The target is a superoxide dismutase from Oomycota.

Target sequence: MSYSLPNLGYEYNALEPFVDTQTMNIHHTKHHQAYINNINNYINSAQGEELKTKSILEVVKSATAPAVRNNGGGHYNHSLFWTFMAAPGSTNTAPHGQLKARIEQDFGSVDQMKEKFNAAASTRFGSGWAWLGVRADGTLGITSTPNQDNPLMPNSEDAMIPILGLDVWEHAYYLKYQNRRPEYISAFWNVANWDKVVEYYDQFASKGQAVPI

Starting minibinder sequence: MRTIKELPIQAEIDQILEYDERMAKLNYLYQRYGSEGVLRAMEELKAEFRETAEVLREEAERQ

Structure prediction before any mutation:
Amino acid sequence: MSYSLPNLGYEYNALEPFVDTQTMNIHHTKHHQAYINNINNYINSAQGEELKTKSILEVVKSATAPAVRNNGGGHYNHSLFWTFMAAPGSTNTAPHGQLKARIEQDFGSVDQMKEKFNAAASTRFGSGWAWLGVRADGTLGITSTPNQDNPLMPNSEDAMIPILGLDVWEHAYYLKYQNRRPEYISAFWNVANWDKVVEYYDQFASKGQAVPI
Amino acid sequence: MRTIKELPIQAEIDQILEYDERMAKLNYLYQRYGSEGVLRAMEELKAEFRETAEVLREEAERQ
Repeated sequence: MSYSLPNLGYEYNALEPFVDTQTMNIHHTKHHQAYINNINNYINSAQGEELKTKSILEVVKSATAPAVRNNGGGHYNHSLFWTFMAAPGSTNTAPHGQLKARIEQDFGSVDQMKEKFNAAASTRFGSGWAWLGVRADGTLGITSTPNQDNPLMPNSEDAMIPILGLDVWEHAYYLKYQNRRPEYISAFWNVANWDKVVEYYDQFASKGQAVPI
Repeated sequence: MRTIKELPIQAEIDQILEYDERMAKLNYLYQRYGSEGVLRAMEELKAEFRETAEVLREEAERQ
């Protein structure tokens, strides 16, 4: 099996001025492609034989070896990440529907959810991700993970089905924001694709199913 | 001697990919051991990346 780079779904400049064009081009065509190349090499090797017939989602859900976590996680995480964003003004700017009701129930308000998410993103020391997801008991949660780990992996400290994530690796923001990660986090909310996040909640996560890619 | 390069940002792209590899290793060591030395190394690596990122940003603005 060989995974491939998904189409971005919009132009590399579509997220301006919040995520710069050069970052989107390099992040998609170089960083994401490198994770794909590495996981493809792994699953086509003798060491990765048992993964050869599995979807990337199945690979991530059973990922324990560092090479699989880093490169399988990298491919899964970035494939979702592109779908979490859309051109400013092209989609709803806030959660709606059943997801909004659940956010209000579990966090108190959308603003309180964002405050907790921003804290998770800003306090993740080193490179990693912040996540909004659905726990096994149906409650919403916010967590962060290092490197390319995600909350679907067996060794996750806070297991959940992710429906929104923010890449806080330096490669995601340093060209425009340098060391000012909080400015990048604040800017992300201008491009967050809440229509897609609501879709992921309604069709998959609320039913206990991880989002397929 | 003047040289005309056809790869204006390839070296900087390679540095960015190398940064990821170095940061991933340090992050792994920090998660396992919590060493102050590893933490300092990670902060020094971020400072190096900041310099590279500024060069790339200035290059992009010039184009």

All structures here are computed, and every effect on binding is an estimate drawn from them that no experiment has tested.

## Trial 1: E43R

What happens when E43R reverses a charge on the binder's second helix? The variant is expected to be a weaker binder than the starting sequence, which remains the working design. Binder Glu43 only grazes target Phe125. With arginine there, the binder cannot be placed reliably on the target, so no new contacts are available to explain the decline.

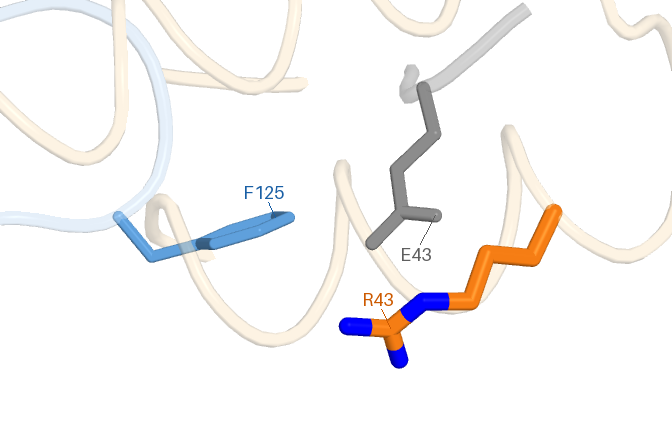
E43R is overlaid on the earlier pose near target Phe125, with the old side chain gray, the new one orange and the target blue. Each close-up shows one of several predicted models, with close polar atoms joined by dashes; a bond that most other predictions lack is treated as absent in the text.

## Trial 2: L17M and F49W

How does the binder fare with L17M on its first helix and F49W on its second? A weaker binder is expected, and neither substitution is kept. Binder Leu17 rests against target Lys30 and His31, while binder Phe49 meets target Glu170, His171 and Tyr174. The larger tryptophan might crowd that site, but the variant's placement is uncertain and either change could be responsible.

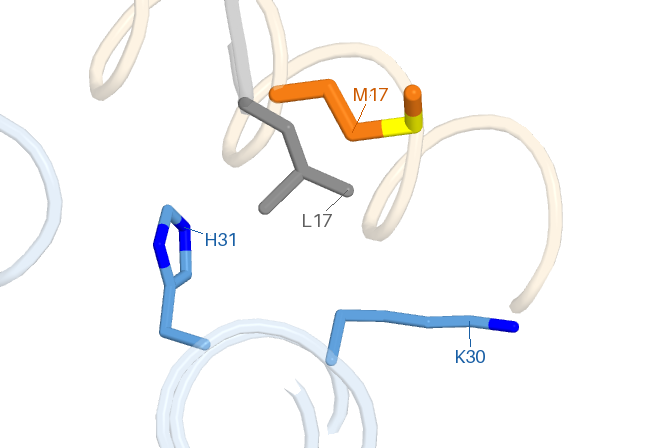
L17M is overlaid on the earlier pose beside target Lys30 and His31.

## Trial 3: K46I and R50P

What comes of removing two positive charges from the second helix with K46I and R50P? The result is expected to be a weaker binder and is set aside. Binder Lys46 forms a salt bridge with target Glu170, though it also lies near the like-charged target Arg181, and binder Arg50 leans on target Tyr174. No dependable pose emerges for the variant. Isoleucine cannot form the bridge and proline tends to disrupt helices, so both are plausible causes.

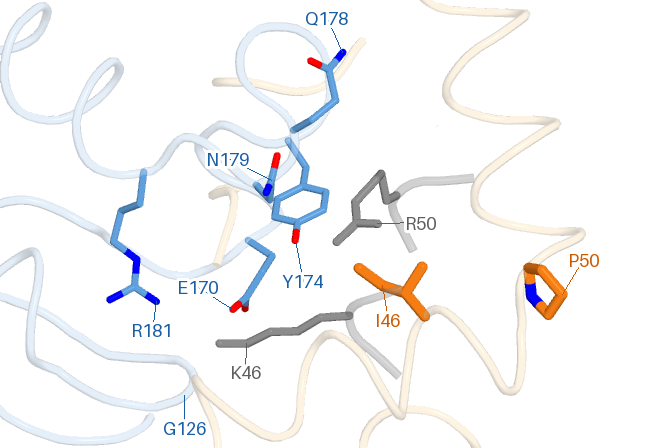
K46I and R50P are overlaid on the earlier pose near target Glu170, Tyr174 and Arg181.

## Trial 4: F49L

Does exchanging one hydrophobic side chain for another, through F49L, matter? It is expected to give a weaker binder, so the working design keeps Phe49. That ring lies against target Glu170, His171 and Tyr174. The smaller leucine may cover this helical surface less well, although its contacts cannot be modeled with confidence.

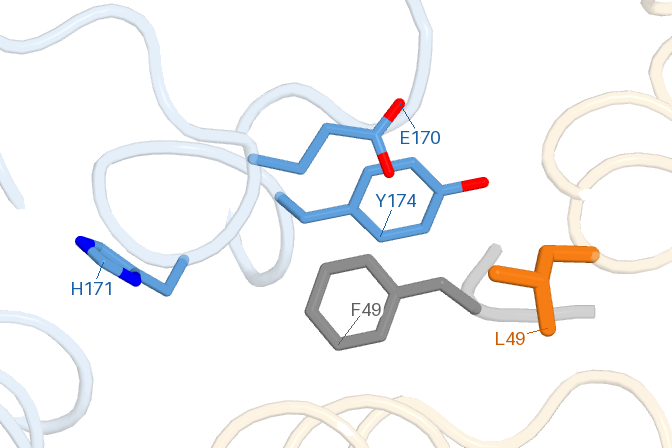
F49L is shown with target Glu170, His171 and Tyr174.

## Trial 5: Y19Q and A60L

What do Y19Q on the first helix and A60L near the end of the second do together? They are expected to make a weaker binder, and both are dropped. Binder Tyr19 touches and hydrogen-bonds to target Glu170, and binder Ala60 sits against target Gln22. Losing the ring or adding bulk at the helix end could hurt, but the two are not separated here and the new pose is unreliable.

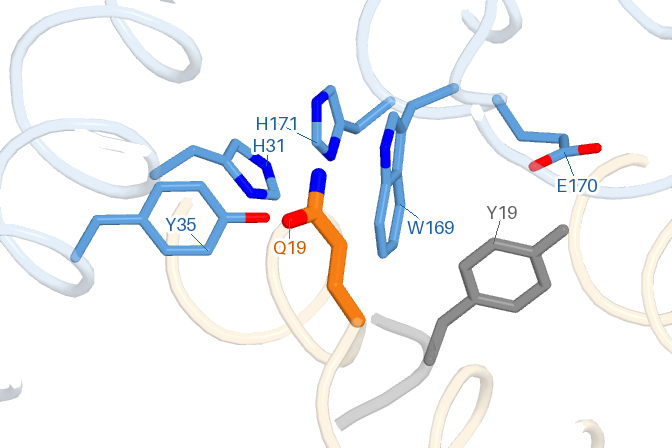
Y19Q is overlaid on the earlier pose near target His31, Trp169, Glu170 and His171.

## Trial 6: L56M

How does the conservative substitution L56M play out on the second helix? The expectation is a weaker binder, leaving the working design unchanged. Binder Leu56 makes a hydrophobic contact with target Leu175. Flexible methionine may fit less snugly than branched leucine, though without a trustworthy pose this is only an inference.

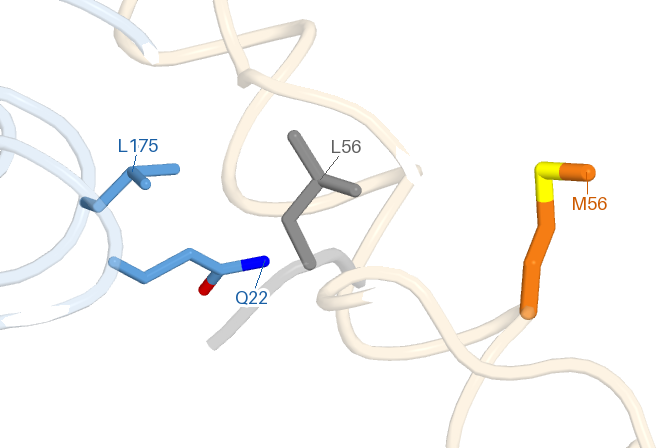
L56M is overlaid on the earlier pose beside target Gln22 and Leu175.

## Trial 7: E12Q and L17D

What if E12Q removes a negative charge from the first helix while L17D adds one? This variant is expected to be a much stronger binder, and it becomes the working design. Binder Glu12 has no steady partner, whereas Gln12 brushes target Leu175. Binder Asp17 gives up leucine's packing against target Lys30 and His31, keeping only a light touch on the histidine.

The whole binder also shifts. Its Ile13 moves from target Lys30 to target Ile26 and Leu175, and its Ile16 gains contact with target Glu170. Binder Asp20 loses its hydrogen bond to target His31, and binder Leu39 leaves target Phe125. The more hydrophobic setting for binder Ile13 may help, as may an acid near target Lys30, but neither substitution can be credited alone.

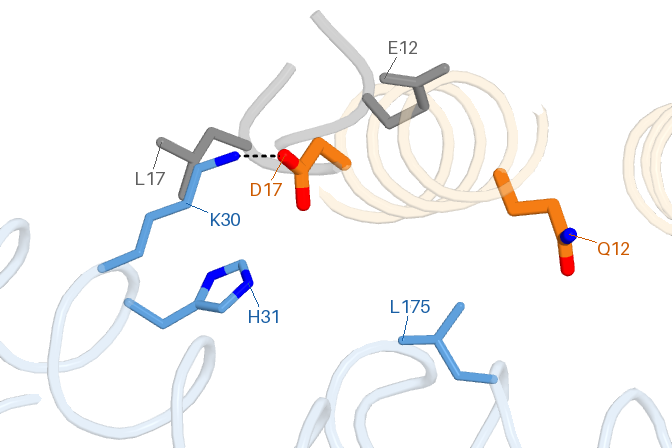
L17D and E12Q appear with target Lys30, His31 and Leu175.

## Trial 8: M23Y and M42Y

What follows when M23Y and M42Y put a tyrosine on each helix? A much weaker binder is expected, so both methionines stay. Binder Met23 lies against target Gly126, and binder Met42 against target Phe125. Rigid rings may be too bulky this close to the target loop, but the variant has no reliable placement to show whether either clashes.

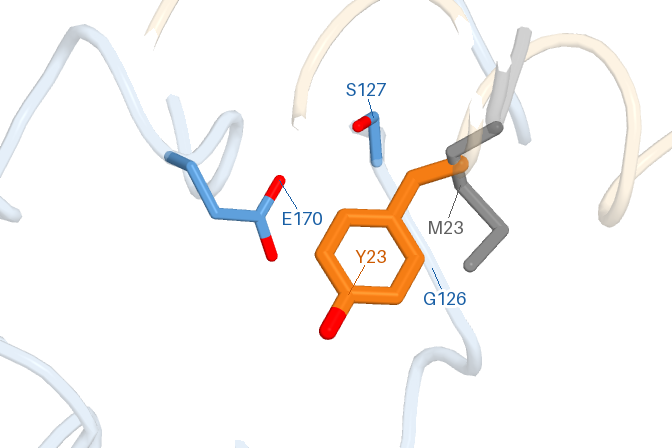
M23Y is shown with target Gly126, Ser127 and Glu170.

## Trial 9: D20R and A24S

How does the first helix respond to D20R with A24S? The pair is expected to yield a much weaker binder and is discarded. Binder Asp20 hydrogen-bonds to target His171 and rests on target Trp169, close to the like-charged target Glu170. Binder Ala24 touches the same tryptophan and makes a backbone hydrogen bond to target Asn147. Arginine would remove the charge repulsion, but may be too long for the site. The new pose is uncertain, and serine could share the blame.

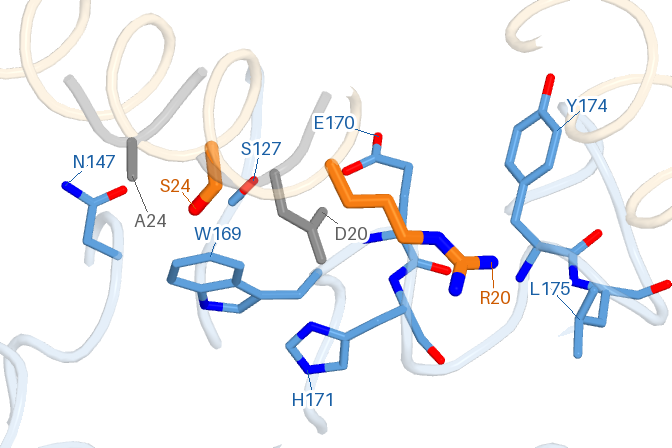
D20R and A24S are overlaid on the earlier pose near target Asn147, Trp169, Glu170 and His171.

## Trial 10: E43R

What does E43R do now that the binder carries Gln12 and Asp17? This time the variant is expected to be a stronger binder, and Arg43 joins the working design. Both glutamate and arginine lie against target Phe125, while binder Gln31 loses a hydrogen bond to target Arg69, so the contacts offer no clear explanation. Arginine can interact favorably with an aromatic ring, but given trial 1, any such benefit presumably depends on the shifted pose.

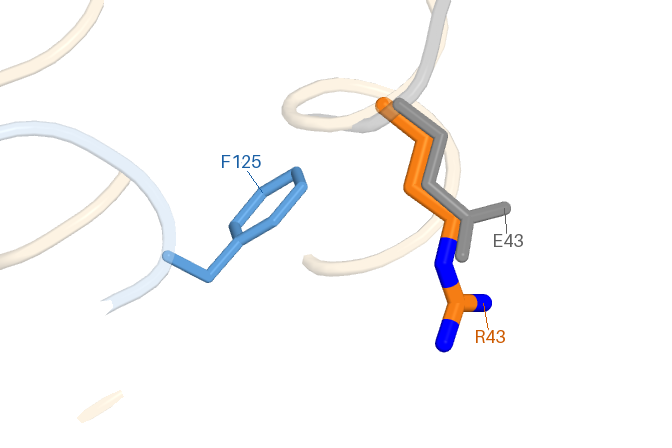
E43R is shown beside target Phe125.

## Trial 11: N27Q

Does lengthening an amide on the first helix with N27Q change anything? The variant is expected to be a comparable binder, and Asn27 is retained. Either side chain hydrogen-bonds to target Asn147 and to the backbone of target Ser127. Glutamine adds packing against target Gly126 and Ser127, and binder Gln31 regains its bond to target Arg69. Preserving the amide's hydrogen bonds seems to matter more than these additions.

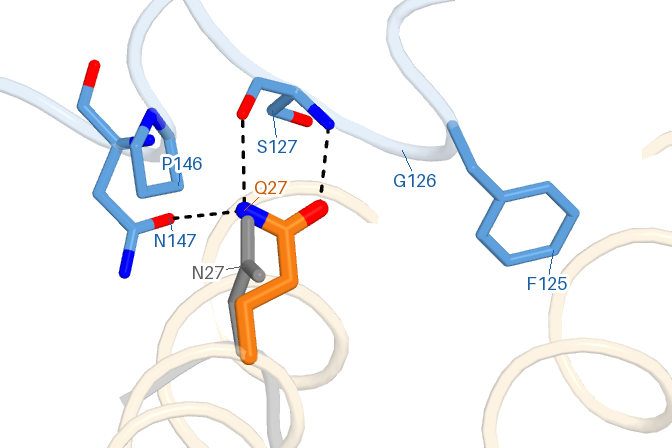
N27Q appears with target Gly126, Ser127 and Asn147.

## Trial 12: A24R

What happens when A24R puts a long, charged side chain on the first helix? Binding is expected to be about as strong, so the working design keeps Ala24. Arginine preserves the backbone hydrogen bond to target Asn147 and the contact with target Trp169, and also settles against that asparagine. Binder Gln31 again bonds to target Arg69. The position apparently has spare room, with little reward for filling it.

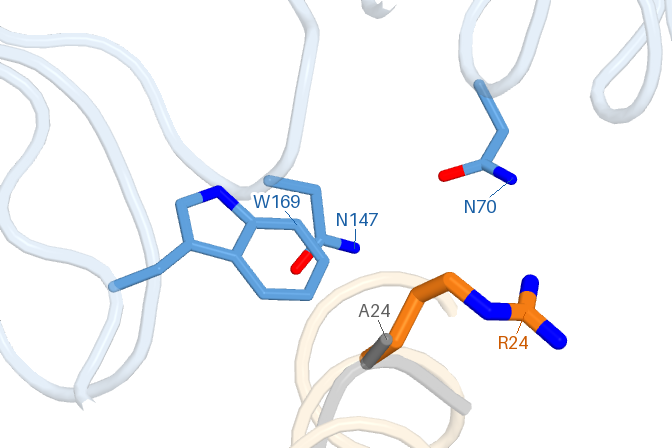
A24R is shown with target Asn70, Asn147 and Trp169.

## Trial 13: R43E and F49Q

Where do R43E and F49Q, both on the second helix, leave the design? It is expected to be a much weaker binder, and neither is adopted. Binder residue 43 still touches target Phe125. Binder Gln49 keeps phenylalanine's contacts with target Glu170 and Tyr174, even adding a hydrogen bond to the glutamate. That bond may be poor compensation for a broad aromatic face, but R43E also undoes an earlier gain, so the loss cannot be assigned to F49Q alone.

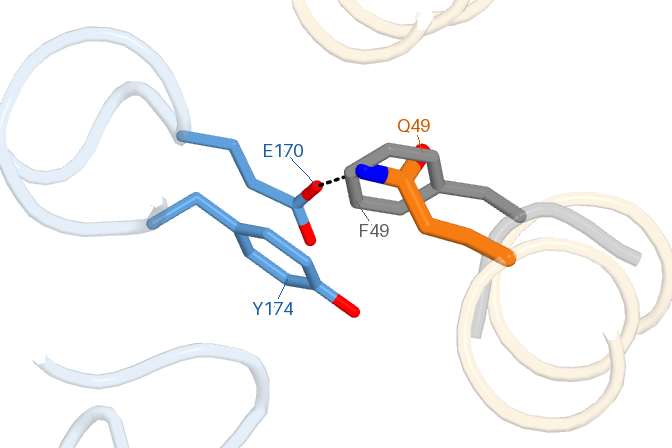
F49Q appears beside target Glu170 and Tyr174.

## Trial 14: Y19H

How does exchanging rings through Y19H affect the design? The expected result is a much weaker binder, so Tyr19 stays. In the working design it rests on target Glu170, and histidine keeps that contact while adding a hydrogen bond. Elsewhere, binder Ile4 gains contact with target Tyr174, and binder Lys5 and Ile9 with target Leu175. However, binder Asp17 loses the salt bridge it now makes with target Lys30, and binder Arg43 and Lys46 come off target Phe125. These losses may outweigh the gains.

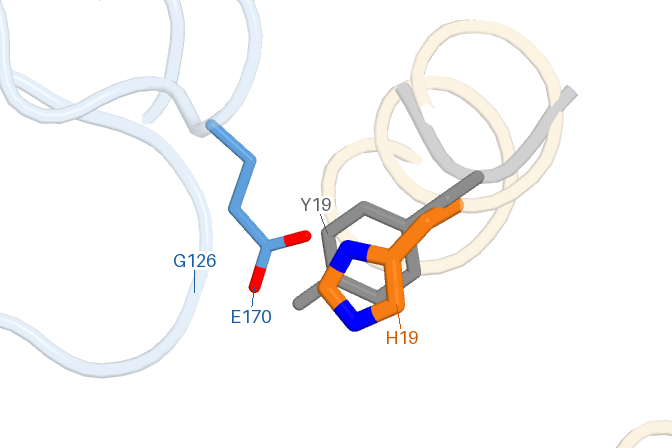
Y19H is shown with target Gly126 and Glu170.

## Trial 15: Y28Q

What is the effect of replacing a first-helix ring with an amide through Y28Q? A similarly strong binder is expected, and the substitution is not carried forward. Binder Tyr28 lies against target Pro66, whereas glutamine only skims target Pro66, Asn70 and Asn147. This suggests that the ring's packing contributes little.

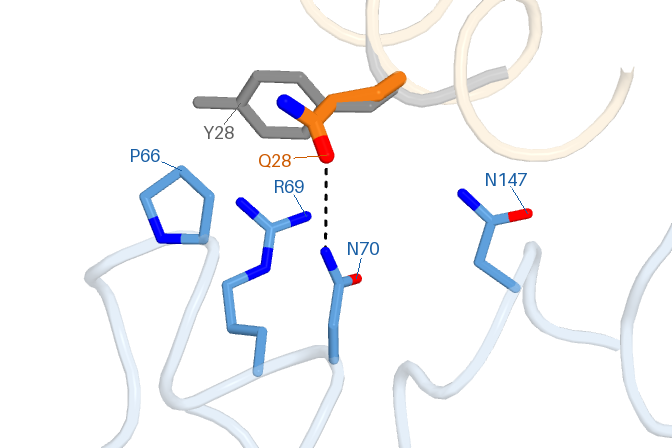
Y28Q appears with target Pro66, Arg69, Asn70 and Asn147.

## Trial 16: Y19F and D20P

How do the neighboring substitutions Y19F and D20P fare? Together they are expected to produce a much weaker binder, and the working design stands. Binder Tyr19 contacts target Glu170, while binder Asp20 touches target Trp169 and hydrogen-bonds to target His171. Phenylalanine keeps the ring, but proline cannot supply that bond and may distort the first helix. Proline is thus the likelier cause, although it is not tested alone and the variant's pose is unresolved.

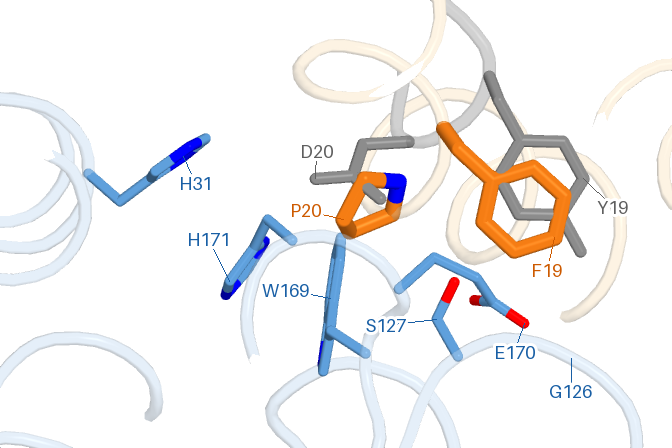
D20P and Y19F are overlaid on the earlier pose near target Trp169, Glu170 and His171.

## Trial 17: Y19D

What about a short acid on the first helix, introduced by Y19D? This is expected to be a much weaker binder and is not kept. No convincing pose is found, but aspartate would remove the ring that lies against target Glu170 and bring a like charge near it. Together with Y19H, this suggests that the site prefers a large, mostly nonpolar ring.

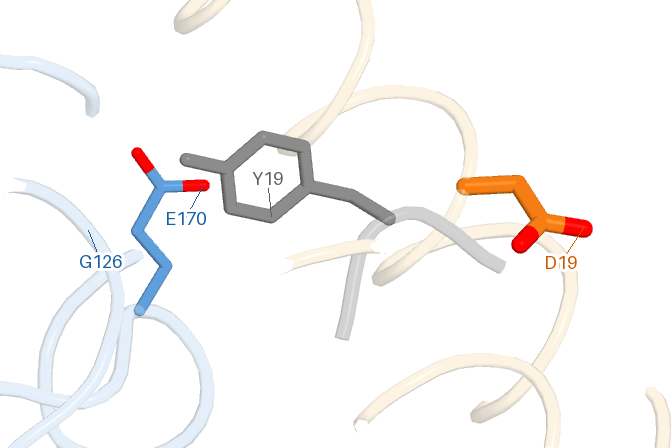
Y19D is shown beside target Gly126 and Glu170.

## Trial 18: N27Q and R50D

What results from pairing N27Q with the second-helix charge reversal R50D? The variant is expected to be neither a clearly stronger nor a clearly weaker binder, so the working design is unchanged. Binder Gln27 again preserves the hydrogen bonds to target Ser127 and Asn147. Binder Asp50 keeps arginine's contact with target Asn179 and adds a hydrogen bond to target Tyr174. Since N27Q alone makes little difference, binder position 50 appears to accept either charge.

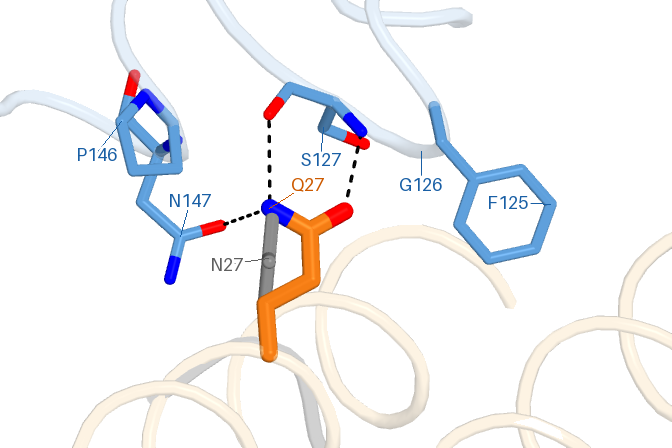
N27Q is shown among target Phe125, Gly126, Ser127, Pro146 and Asn147.

## What the predictions favor

The best design overall comes from trial 10 and carries E12Q, L17D and E43R. Its interface is modeled with confidence, and it is expected to be a much stronger binder than the starting design.

Final sequence: MRTIKELPIQAQIDQIDEYDERMAKLNYLYQRYGSEGVLRAMRELKAEFRETAEVLREEAERQ

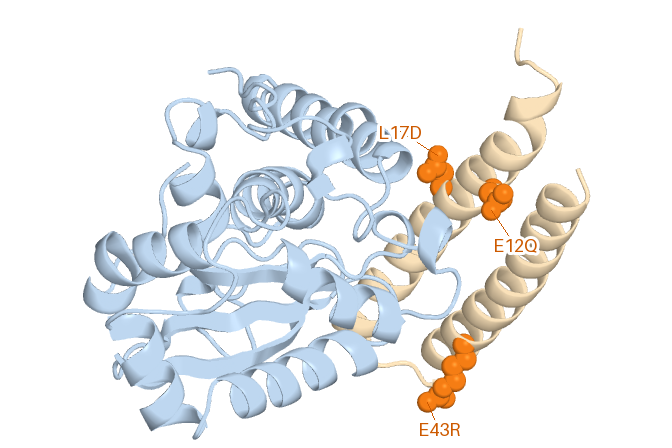
The whole final complex shows the target in pale blue and the binder in pale orange, with the E12Q, L17D and E43R side chains as orange spheres.

On the binder's first helix, the predictions favor hydrophobic packing alongside short polar side chains. Binder Ile13 and Ile16 together cover target Ile26, His171, Tyr174 and Leu175. Binder Asp17, favored in combination with Gln12, forms a salt bridge with target Lys30 and a hydrogen bond with target His31. The binder also does best with Tyr19 against target Glu170, Asp20 bonded to target His171, and an amide at position 27 reaching target Ser127 and Asn147.

On the second helix, they favor Phe49 against target Glu170 and Tyr174. The target loop at Phe125 and Gly126 is covered by binder Met42, Lys46 and Arg43, along with Met23 from the first helix, although the arginine helps only once Gln12 and Asp17 are present.

Binder positions 24, 28 and 50 allow some variety. The predictions argue against smaller polar residues at 19 and against replacing Phe49. Less certainly, since the evidence comes from paired substitutions, they disfavor prolines within the helices, arginine at 20 and tyrosines at 23 and 42. An added hydrogen bond is not enough by itself to signal stronger predicted binding.